Reading a nanobody interface one replacement at a time

The target is the protease inhibitor Inh from Wenxinia saemankumensis.

Target sequence: MIVPPEPVELEAGLPFMGSWDCDGMARMTFRPDGYDQGGVVLTYAQLEEIVPGRMWGIVMTDGYVVTVEADGSDWLTWHSPQSGDTFRCRRIEEG

Starting nanobody, numbered sequentially along the chain: QVQLVESGGGLVQPGRSLRLSCAASGYTLGSHWTAWYRQAPGKQRELVASIFTTGSTLYADSVKGRFTISRDNGKNTVYLQMNSLKPEDTAVYYCNVGFGRYWGQGTQVTVSS

Predicted structure:
Amino acid sequence: MIVPPEPVELEAGLPFMGSWDCDGMARMTFRPDGYDQGGVVLTYAQLEEIVPGRMWGIVMTDGYVVTVEADGSDWLTWHSPQSGDTFRCRRIEEG
Amino acid sequence: QVQLVESGGGLVQPGRSLRLSCAASGYTLGSHWTAWYRQAPGKQRELVASIFTTGSTLYADSVKGRFTISRDNGKNTVYLQMNSLKPEDTAVYYCNVGFGRYWGQGTQVTVSS
Repeated sequence: MIVPPEPVELEAGLPFMGSWDCDGMARMTFRPDGYDQGGVVLTYAQLEEIVPGRMWGIVMTDGYVVTVEADGSDWLTWHSPQSGDTFRCRRIEEG
Repeated sequence: QVQLVESGGGLVQPGRSLRLSCAASGYTLGSHWTAWYRQAPGKQRELVASIFTTGSTLYADSVKGRFTISRDNGKNTVYLQMNSLKPEDTAVYYCNVGFGRYWGQGTQVTVSS
């Protein structure tokens, strides 16, 4: 029987929060209430720490999965388990 | 050190069932999100089913109502029950943990008359 996940809100202070320029991909924004990839907005279903303080797995309510690794405050590595793609992203000033 | 071993694949006729298993060592499945993916020749890998730490599940639209993911924490094993198999389900099936970090070797499922 299918029991779909409920949306969750993430902590605003997580290192991957904010907007990122991932050369070769659309702009990405992680907000506490959702993930925006090039204008497509998804809500979160689950967050797991893979490497404490550095790497996380994020599953969206529609099943989309992203792995992110923070490298200081200015860099993020973005990975899709489905496509196998990996991008190195630079933080963008949102304001 | 993390090992995932898939089993249960095979050649079956359309309409039949198979049950896949993924036994994990070096990684505790019950405290983490776990997924089954599949890849057919010439196609991109796709999510088939996933199970969350809460016990919630998600399925690809193409398998909803036919496939069921489940987990036995005592055996550190995740399962995929595949009913009403169709030729388009033909693929290598992989279990994945660690959000793409660890994959099993895959088990072939072939649905053909």

Nothing here is measured in a lab: the structures and the effect of each replacement are computed predictions.

What happens when L58Y puts an aromatic ring into the binder's CDR2? The variant is predicted to bind far more weakly. Leu58 rests against the target's Pro5 and Asp62, whereas with tyrosine no reliable complex emerges. The site may suit a compact aliphatic side chain better than a long, rigid ring. The starting design remains the running best.

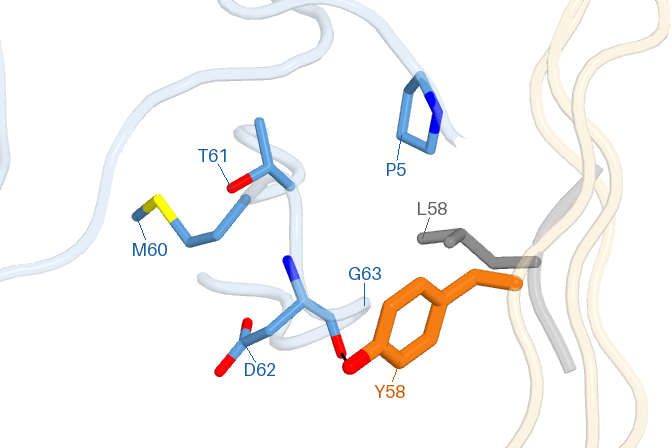
L58Y near the target's Pro5, Asp62 and Gly63, with the old side chain gray, the new one orange and target residues blue. These views use one predicted model apiece and draw its polar contacts as dashes; a bond that most other predictions lack is treated as absent in the text.

How does N96S, at the base of CDR3, compare? Predicted affinity increases, and this becomes the running best. Asn96 only grazes the target's Pro81 and serine makes no lasting contact, so the benefit is probably indirect. The binder's Phe99 gains packing against the target's Ile58 and Thr67, and its Arg101 gains a hydrogen bond to the target's Ile50 backbone. Phe99 loses its backbone bond to Thr67 and some framework contacts fade, which suggests that the smaller residue lets CDR3 settle differently.

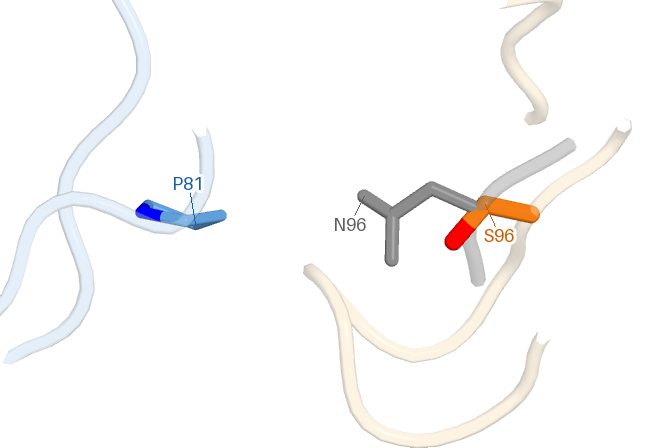
N96S beside the target's Pro81.

With Ser96 in place, what does the extra hydroxyl of F99Y do in CDR3? It is predicted to impair binding and is dropped. Phe99 covers a largely nonpolar patch that includes the target's Ile50, Val59 and Val65. Tyrosine adds hydrogen bonds to the target's Gln46 and Glu48, and some framework contacts return, but packing on the target's Ile58 and Thr67 goes. So do the backbone-mediated bonds from the binder's Trp33 to Glu48 and from its Arg101 to Ile50. New hydrogen bonds may not repay the contacts they displace.

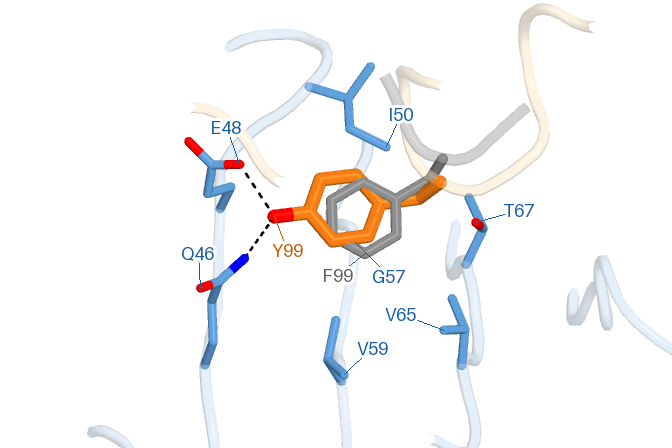
F99Y among the target's Gln46, Glu48, Ile50, Val59 and Val65.

What if F52Y, T53R and L58I in CDR2 arrive together with F99M in CDR3? The combination is predicted to bind more tightly, and all four are carried forward in the new running best. Tyr52 keeps the ring against the target's Pro5, Ala45 and Val59 while adding hydrogen bonds to the backbone of its Met60 and Gly63. Arg53 retains a backbone bond to the target's Gln46 but gives up threonine's side-chain bond. The binder's Ile58 touches the target's Asp62 as well as Pro5.

The flexible Met99 still covers the target's Val59 and Val65, leaves Ile50, reaches Gln46 and restores the backbone bond to Thr67. Elsewhere, the binder's Ser56 gains a hydrogen bond to the target's Pro4 backbone, while its Arg101 loses the one to Ile50. This step alone cannot divide the credit.

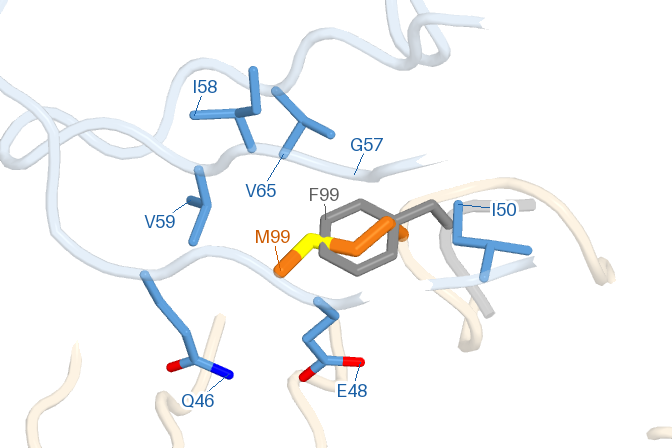
F99M with the target's Gln46, Glu48, Ile50, Val59 and Val65.

How does the design respond to Y52M, S56M and T57N in CDR2, plus G98A in CDR3? Predicted affinity decreases sharply, with no dependable binding arrangement, and the set is discarded. Methionine cannot reproduce the hydroxyl bonds of Tyr52, or those of Ser56 to the backbone of the target's Val3 and Pro4. The binder's Thr57 also pairs backbone to backbone with Val3, while its Gly98 hardly meets the target. Any of the four could contribute.

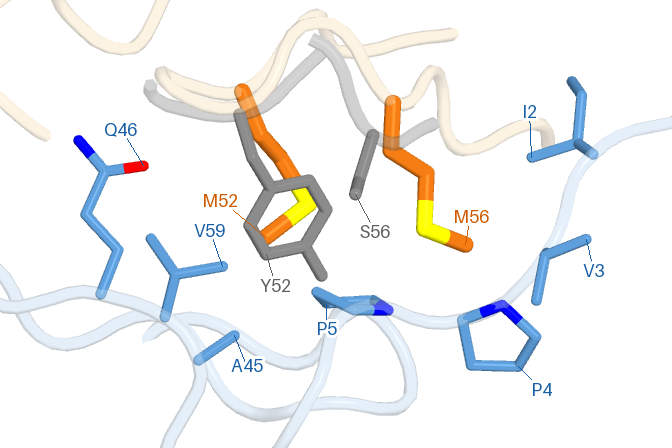
Y52M and S56M near the target's Val3, Pro4, Pro5, Ala45 and Val59.

What does Y52F do by itself? It is predicted to impair binding, so tyrosine stays. Phenylalanine packs against the same target residues, Pro5, Ala45 and Val59, but cannot bond to the backbone of Met60 and Gly63. Since only a hydroxyl differs, this is good evidence that those bonds matter. The group that costs predicted affinity at binder position 99 earns its place at 52.

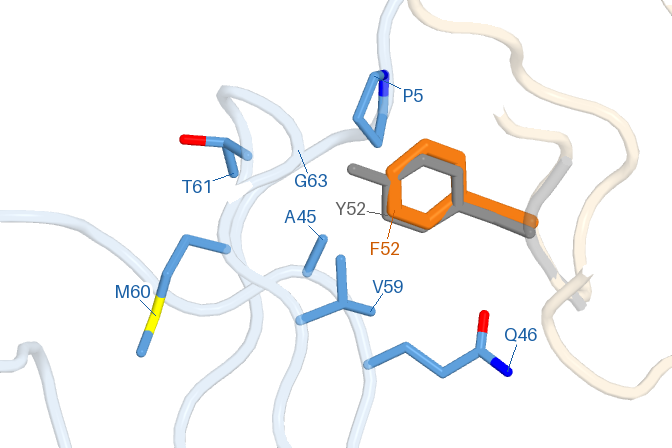
Y52F with the target's Pro5, Ala45, Val59, Met60 and Gly63.

And what about Y52K, a long side chain ending in an amine? The variant is predicted to bind much more weakly and is set aside, having no well-defined position on the target. Lysine can donate hydrogen bonds, but it lacks the flat ring and would bring a charge near the target's nonpolar Pro5 and Val59. Set beside the milder effect of phenylalanine, this suggests that the ring matters too.

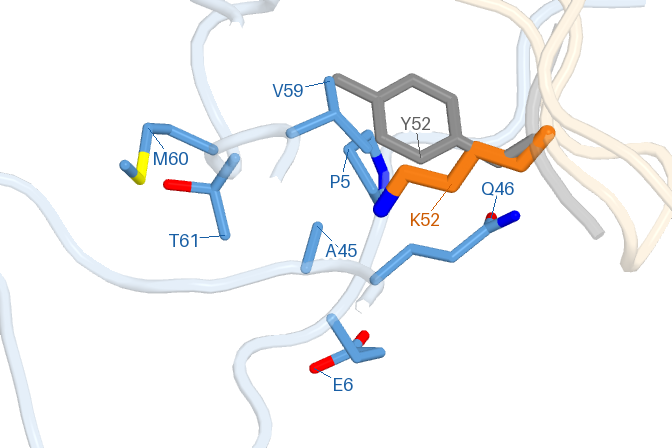
Y52K laid onto the earlier design's pose, near the target's Pro5, Glu6, Ala45 and Val59.

Where do Y27P, Y52M, G98Y and G100E, spread over all three CDRs, take the design? Predicted affinity decreases steeply, and none is kept. No convincing complex forms. The binder's Tyr27, Gly98 and Gly100 merely brush the target's Glu48, Ile50 and Pro81, respectively, though adding a proline and replacing glycines could reshape the loops. Losing both the ring and the hydroxyl of Tyr52 is a plausible cause, but it is not isolated here.

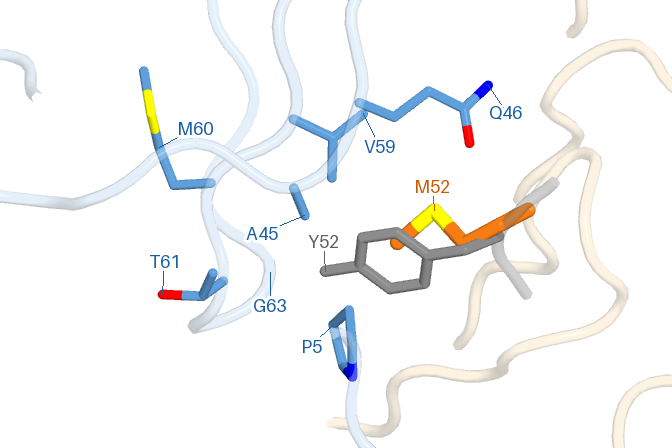
Y52M beside the target's Pro5, Val59, Met60 and Gly63.

What comes of S56D, which adds a negative charge to CDR2? It is predicted to impair binding severely, so serine stays. Aspartate still touches the target's Pro5, but the hydrogen bonds to the backbone of Val3 and Pro4 disappear, along with the pairing between the binder's Thr57 and Val3. A serine hydroxyl can donate to a backbone carbonyl, which a carboxylate cannot. This small residue appears to help hold the target's N-terminal segment alongside CDR2.

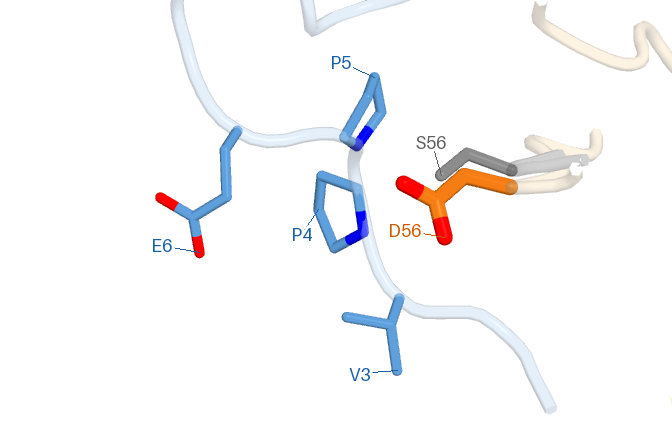
S56D next to the target's Val3, Pro4, Pro5 and Glu6.

How do W33L in CDR1, I58H in CDR2, and M99S and R101F in CDR3 fare together? The variant is predicted to bind far more weakly and is not retained. Its placement on the target is uncertain. The binder's Trp33 and Met99 both cover the target's Val59 and Val65, so shrinking both probably leaves that patch exposed. The binder's Ile58 on Pro5 and Arg101 on Ile50 change too, so no single cause stands out.

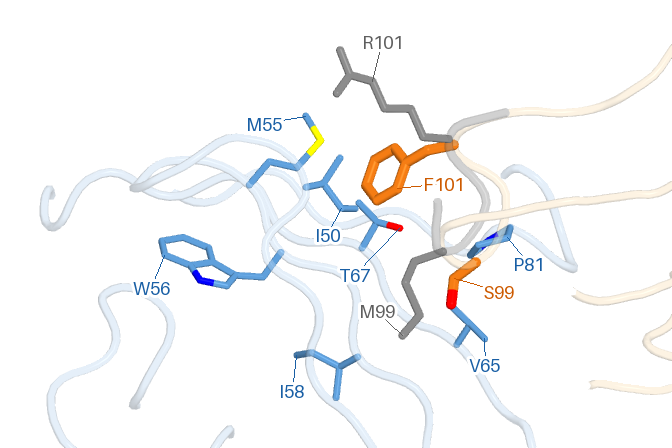
M99S and R101F laid onto the earlier design's pose, near the target's Ile50, Val65, Thr67 and Pro81.

What is the effect of combining H32N in CDR1 with I58Y, M99A and G100H? Predicted affinity decreases greatly, no trustworthy complex appears, and the running best stands. The binder's His32 both packs against and hydrogen-bonds to the target's Glu48, which asparagine may not match, and alanine lacks the reach of Met99. Tyrosine at binder position 58 has already been costly alone, so the others cannot be judged separately.

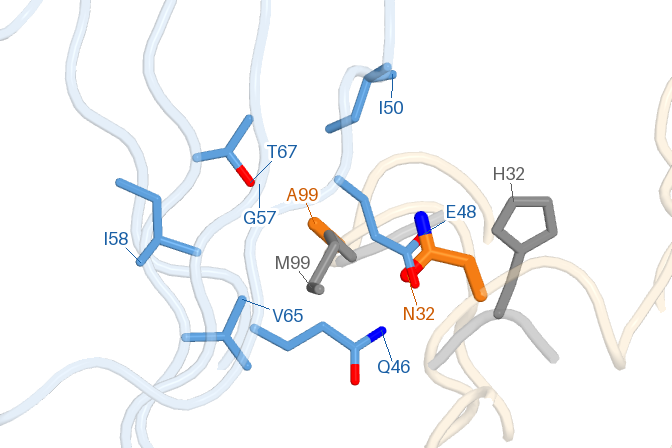
M99A and H32N laid onto the earlier design's pose, near the target's Gln46, Glu48, Ile50 and Val65.

What about the more polar set Y52D, R53E, I58Y and M99N? It is predicted to impair binding heavily and is rejected, with no settled fit to inspect. Aspartate and asparagine replace side chains that cover the target's Val59. The two new carboxylates also face a surface already carrying the target's Glu48 and Asp62, so repulsion may add to the lost packing and the effect of tyrosine at 58.

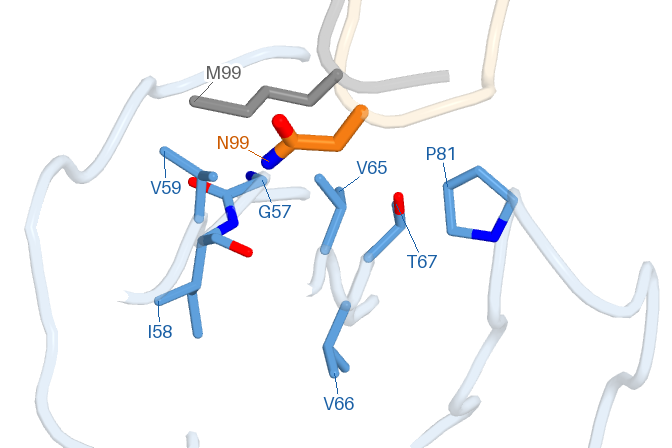
M99N laid onto the earlier design's pose, near the target's Val59, Val65 and Thr67.

How does the binder behave with G30S and H32Y in CDR1, along with Y52F and M99F? It is predicted to bind much more weakly, and the running best is unchanged. Binder position 30 has no lasting target contact either way. Tyr32 still packs on the target's Glu48 but loses histidine's hydrogen bond, and Phe52 loses the bonds to the target's Met60 and Gly63. Phe99 regains the target's Ile50 but drops the backbone bond to Thr67. The decline exceeds that of Y52F alone, suggesting that these lost polar contacts add up.

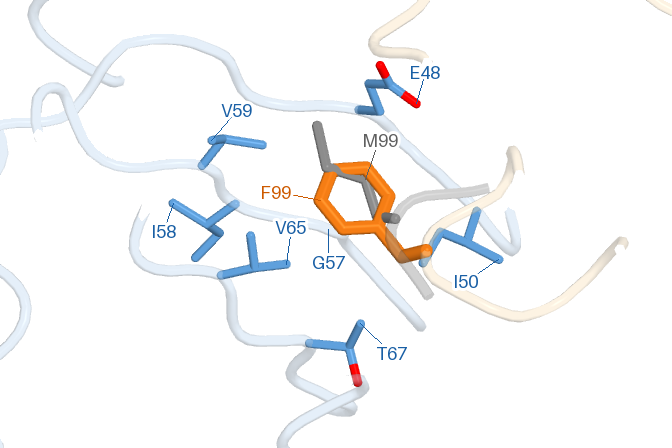
M99F against the target's Glu48, Ile50, Val59, Val65 and Thr67.

What follows from S31T in CDR1 with Y52F, S56N and I58T in CDR2? Predicted affinity decreases by a wide margin, and these replacements are left behind. No reliable complex is available to explain it. Each is chemically modest, but three alter binder residues that pack on the target's Pro5, and two of those remove hydroxyls that bond to the target's backbone. Similar side chains need not be interchangeable where geometry is precise.

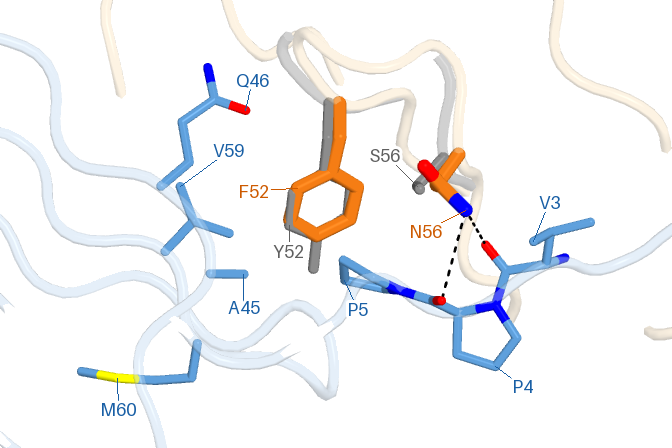
Y52F and S56N near the target's Val3, Pro4, Pro5, Val59 and Met60.

What if S31T and S56N are joined instead by Y52R and R53L? This set is predicted to impair binding strongly, yields no clear arrangement and is not adopted. Arginine at binder position 52 may share lysine's difficulty, bringing a charge where a ring covers the target's Val59. Arg53 bonds to the target's Gln46 through backbone, which leucine could in principle preserve, so its share is unclear.

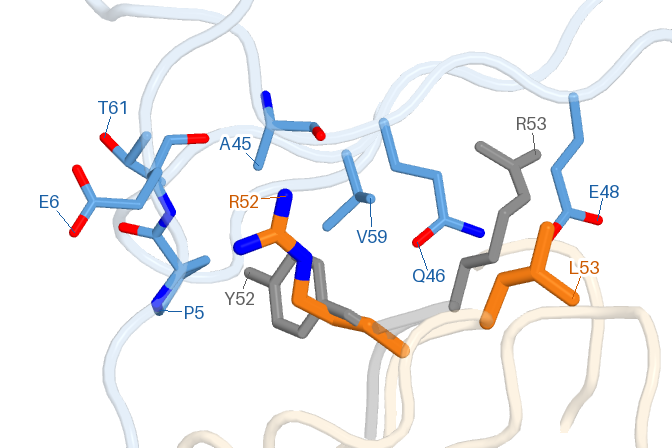
Y52R and R53L laid onto the earlier design's pose, near the target's Pro5, Ala45, Gln46 and Val59.

How do G30S, H32Y, I58F and M99F perform with Tyr52 left in place? The variant is predicted to bind far more weakly, without a dependable complex, and the running best holds. The binder's His32, partner of the target's Glu48, is again replaced. Phenylalanine at 99 is tolerated in earlier designs, whereas a ring at binder position 58 echoes L58Y. Crowding near the target's Pro5 is a reasonable but unproven explanation.

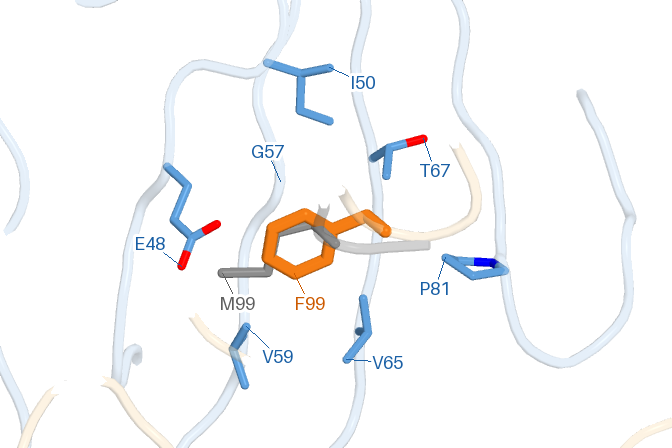
M99F with the target's Glu48, Ile50, Val59, Val65 and Pro81.

What does removing a CDR1 side chain with S31G do? Predicted affinity is essentially unchanged, and the running best keeps serine. Both residues make only glancing contact with the target's Gln46, so this side chain seems to contribute little.

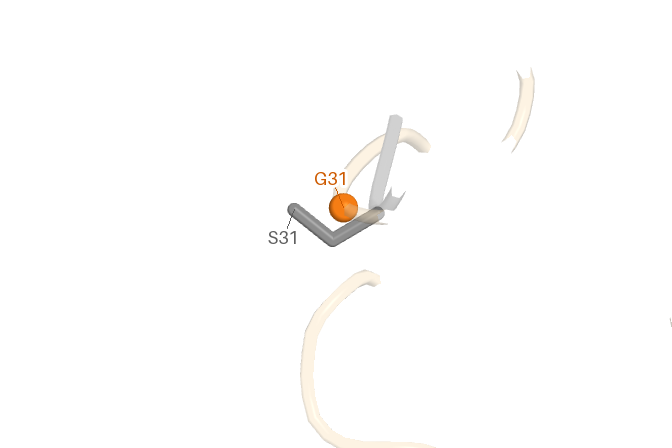
S31G, with no target residue close enough to be drawn.

How does M99E, a charged side chain of similar length, behave in CDR3? Predicted affinity decreases sharply, no credible complex remains, and methionine stays. Met99 lies over the target's Gly57, Val59 and Val65 and touches Glu48. Glutamate would have to shed water against that nonpolar surface while approaching a like charge, which probably explains the loss.

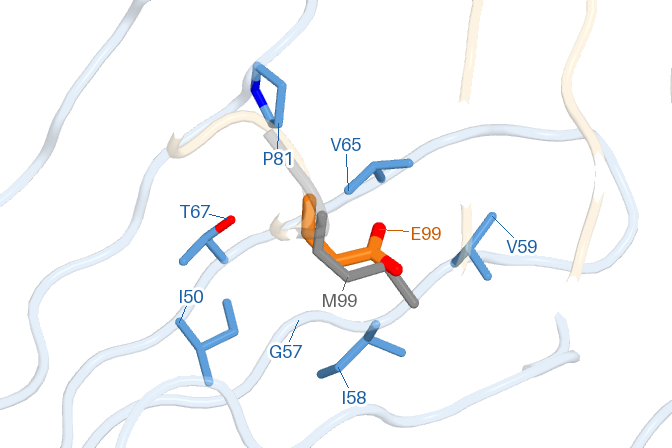
M99E laid onto the earlier design's pose, near the target's Gly57, Val59, Val65 and Thr67.

The best design overall carries F52Y, T53R, L58I, N96S and F99M. It is predicted to bind far more tightly than the start, though its modelled interface is only moderately certain.

Final sequence: QVQLVESGGGLVQPGRSLRLSCAASGYTLGSHWTAWYRQAPGKQRELVASIYRTGSTIYADSVKGRFTISRDNGKNTVYLQMNSLKPEDTAVYYCSVGMGRYWGQGTQVTVSS

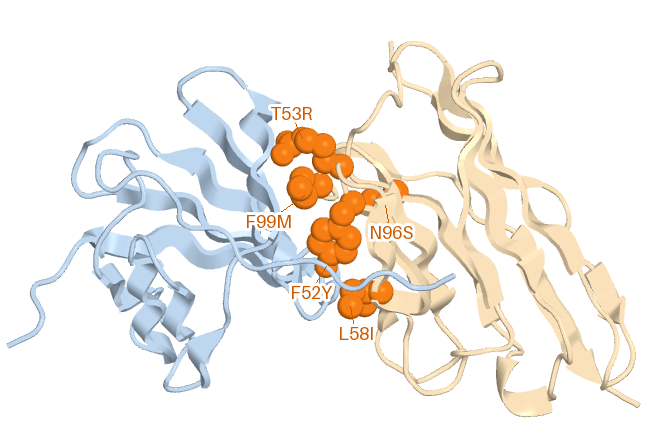
The whole final complex, with the target pale blue, the binder pale orange and the side chains that differ from the start as orange spheres.

For this target, the predictions favor a binder that covers the nonpolar strand surface around Val59 and Val65 while hydrogen-bonding to nearby backbone. Binder position 52 does best with tyrosine, its ring against the target's Pro5, Ala45 and Val59 and its hydroxyl reaching Met60 and Gly63. Position 99 favors a sizeable nonpolar side chain, methionine or phenylalanine, with Trp33 sharing the patch. Along the target's N-terminal segment, the favored binder residues are a small hydroxyl-bearing Ser56, a Thr57 paired through its backbone, and a compact aliphatic residue at 58. Serine is preferred to asparagine at 96, apparently indirectly. The binder's His32 and Arg53 meet the target's Glu48 and Gln46, though neither is tested alone.

The predictions argue against lysine or loss of the hydroxyl at binder position 52, aspartate at 56, tyrosine and probably other rings at 58, and glutamate or tyrosine at 99.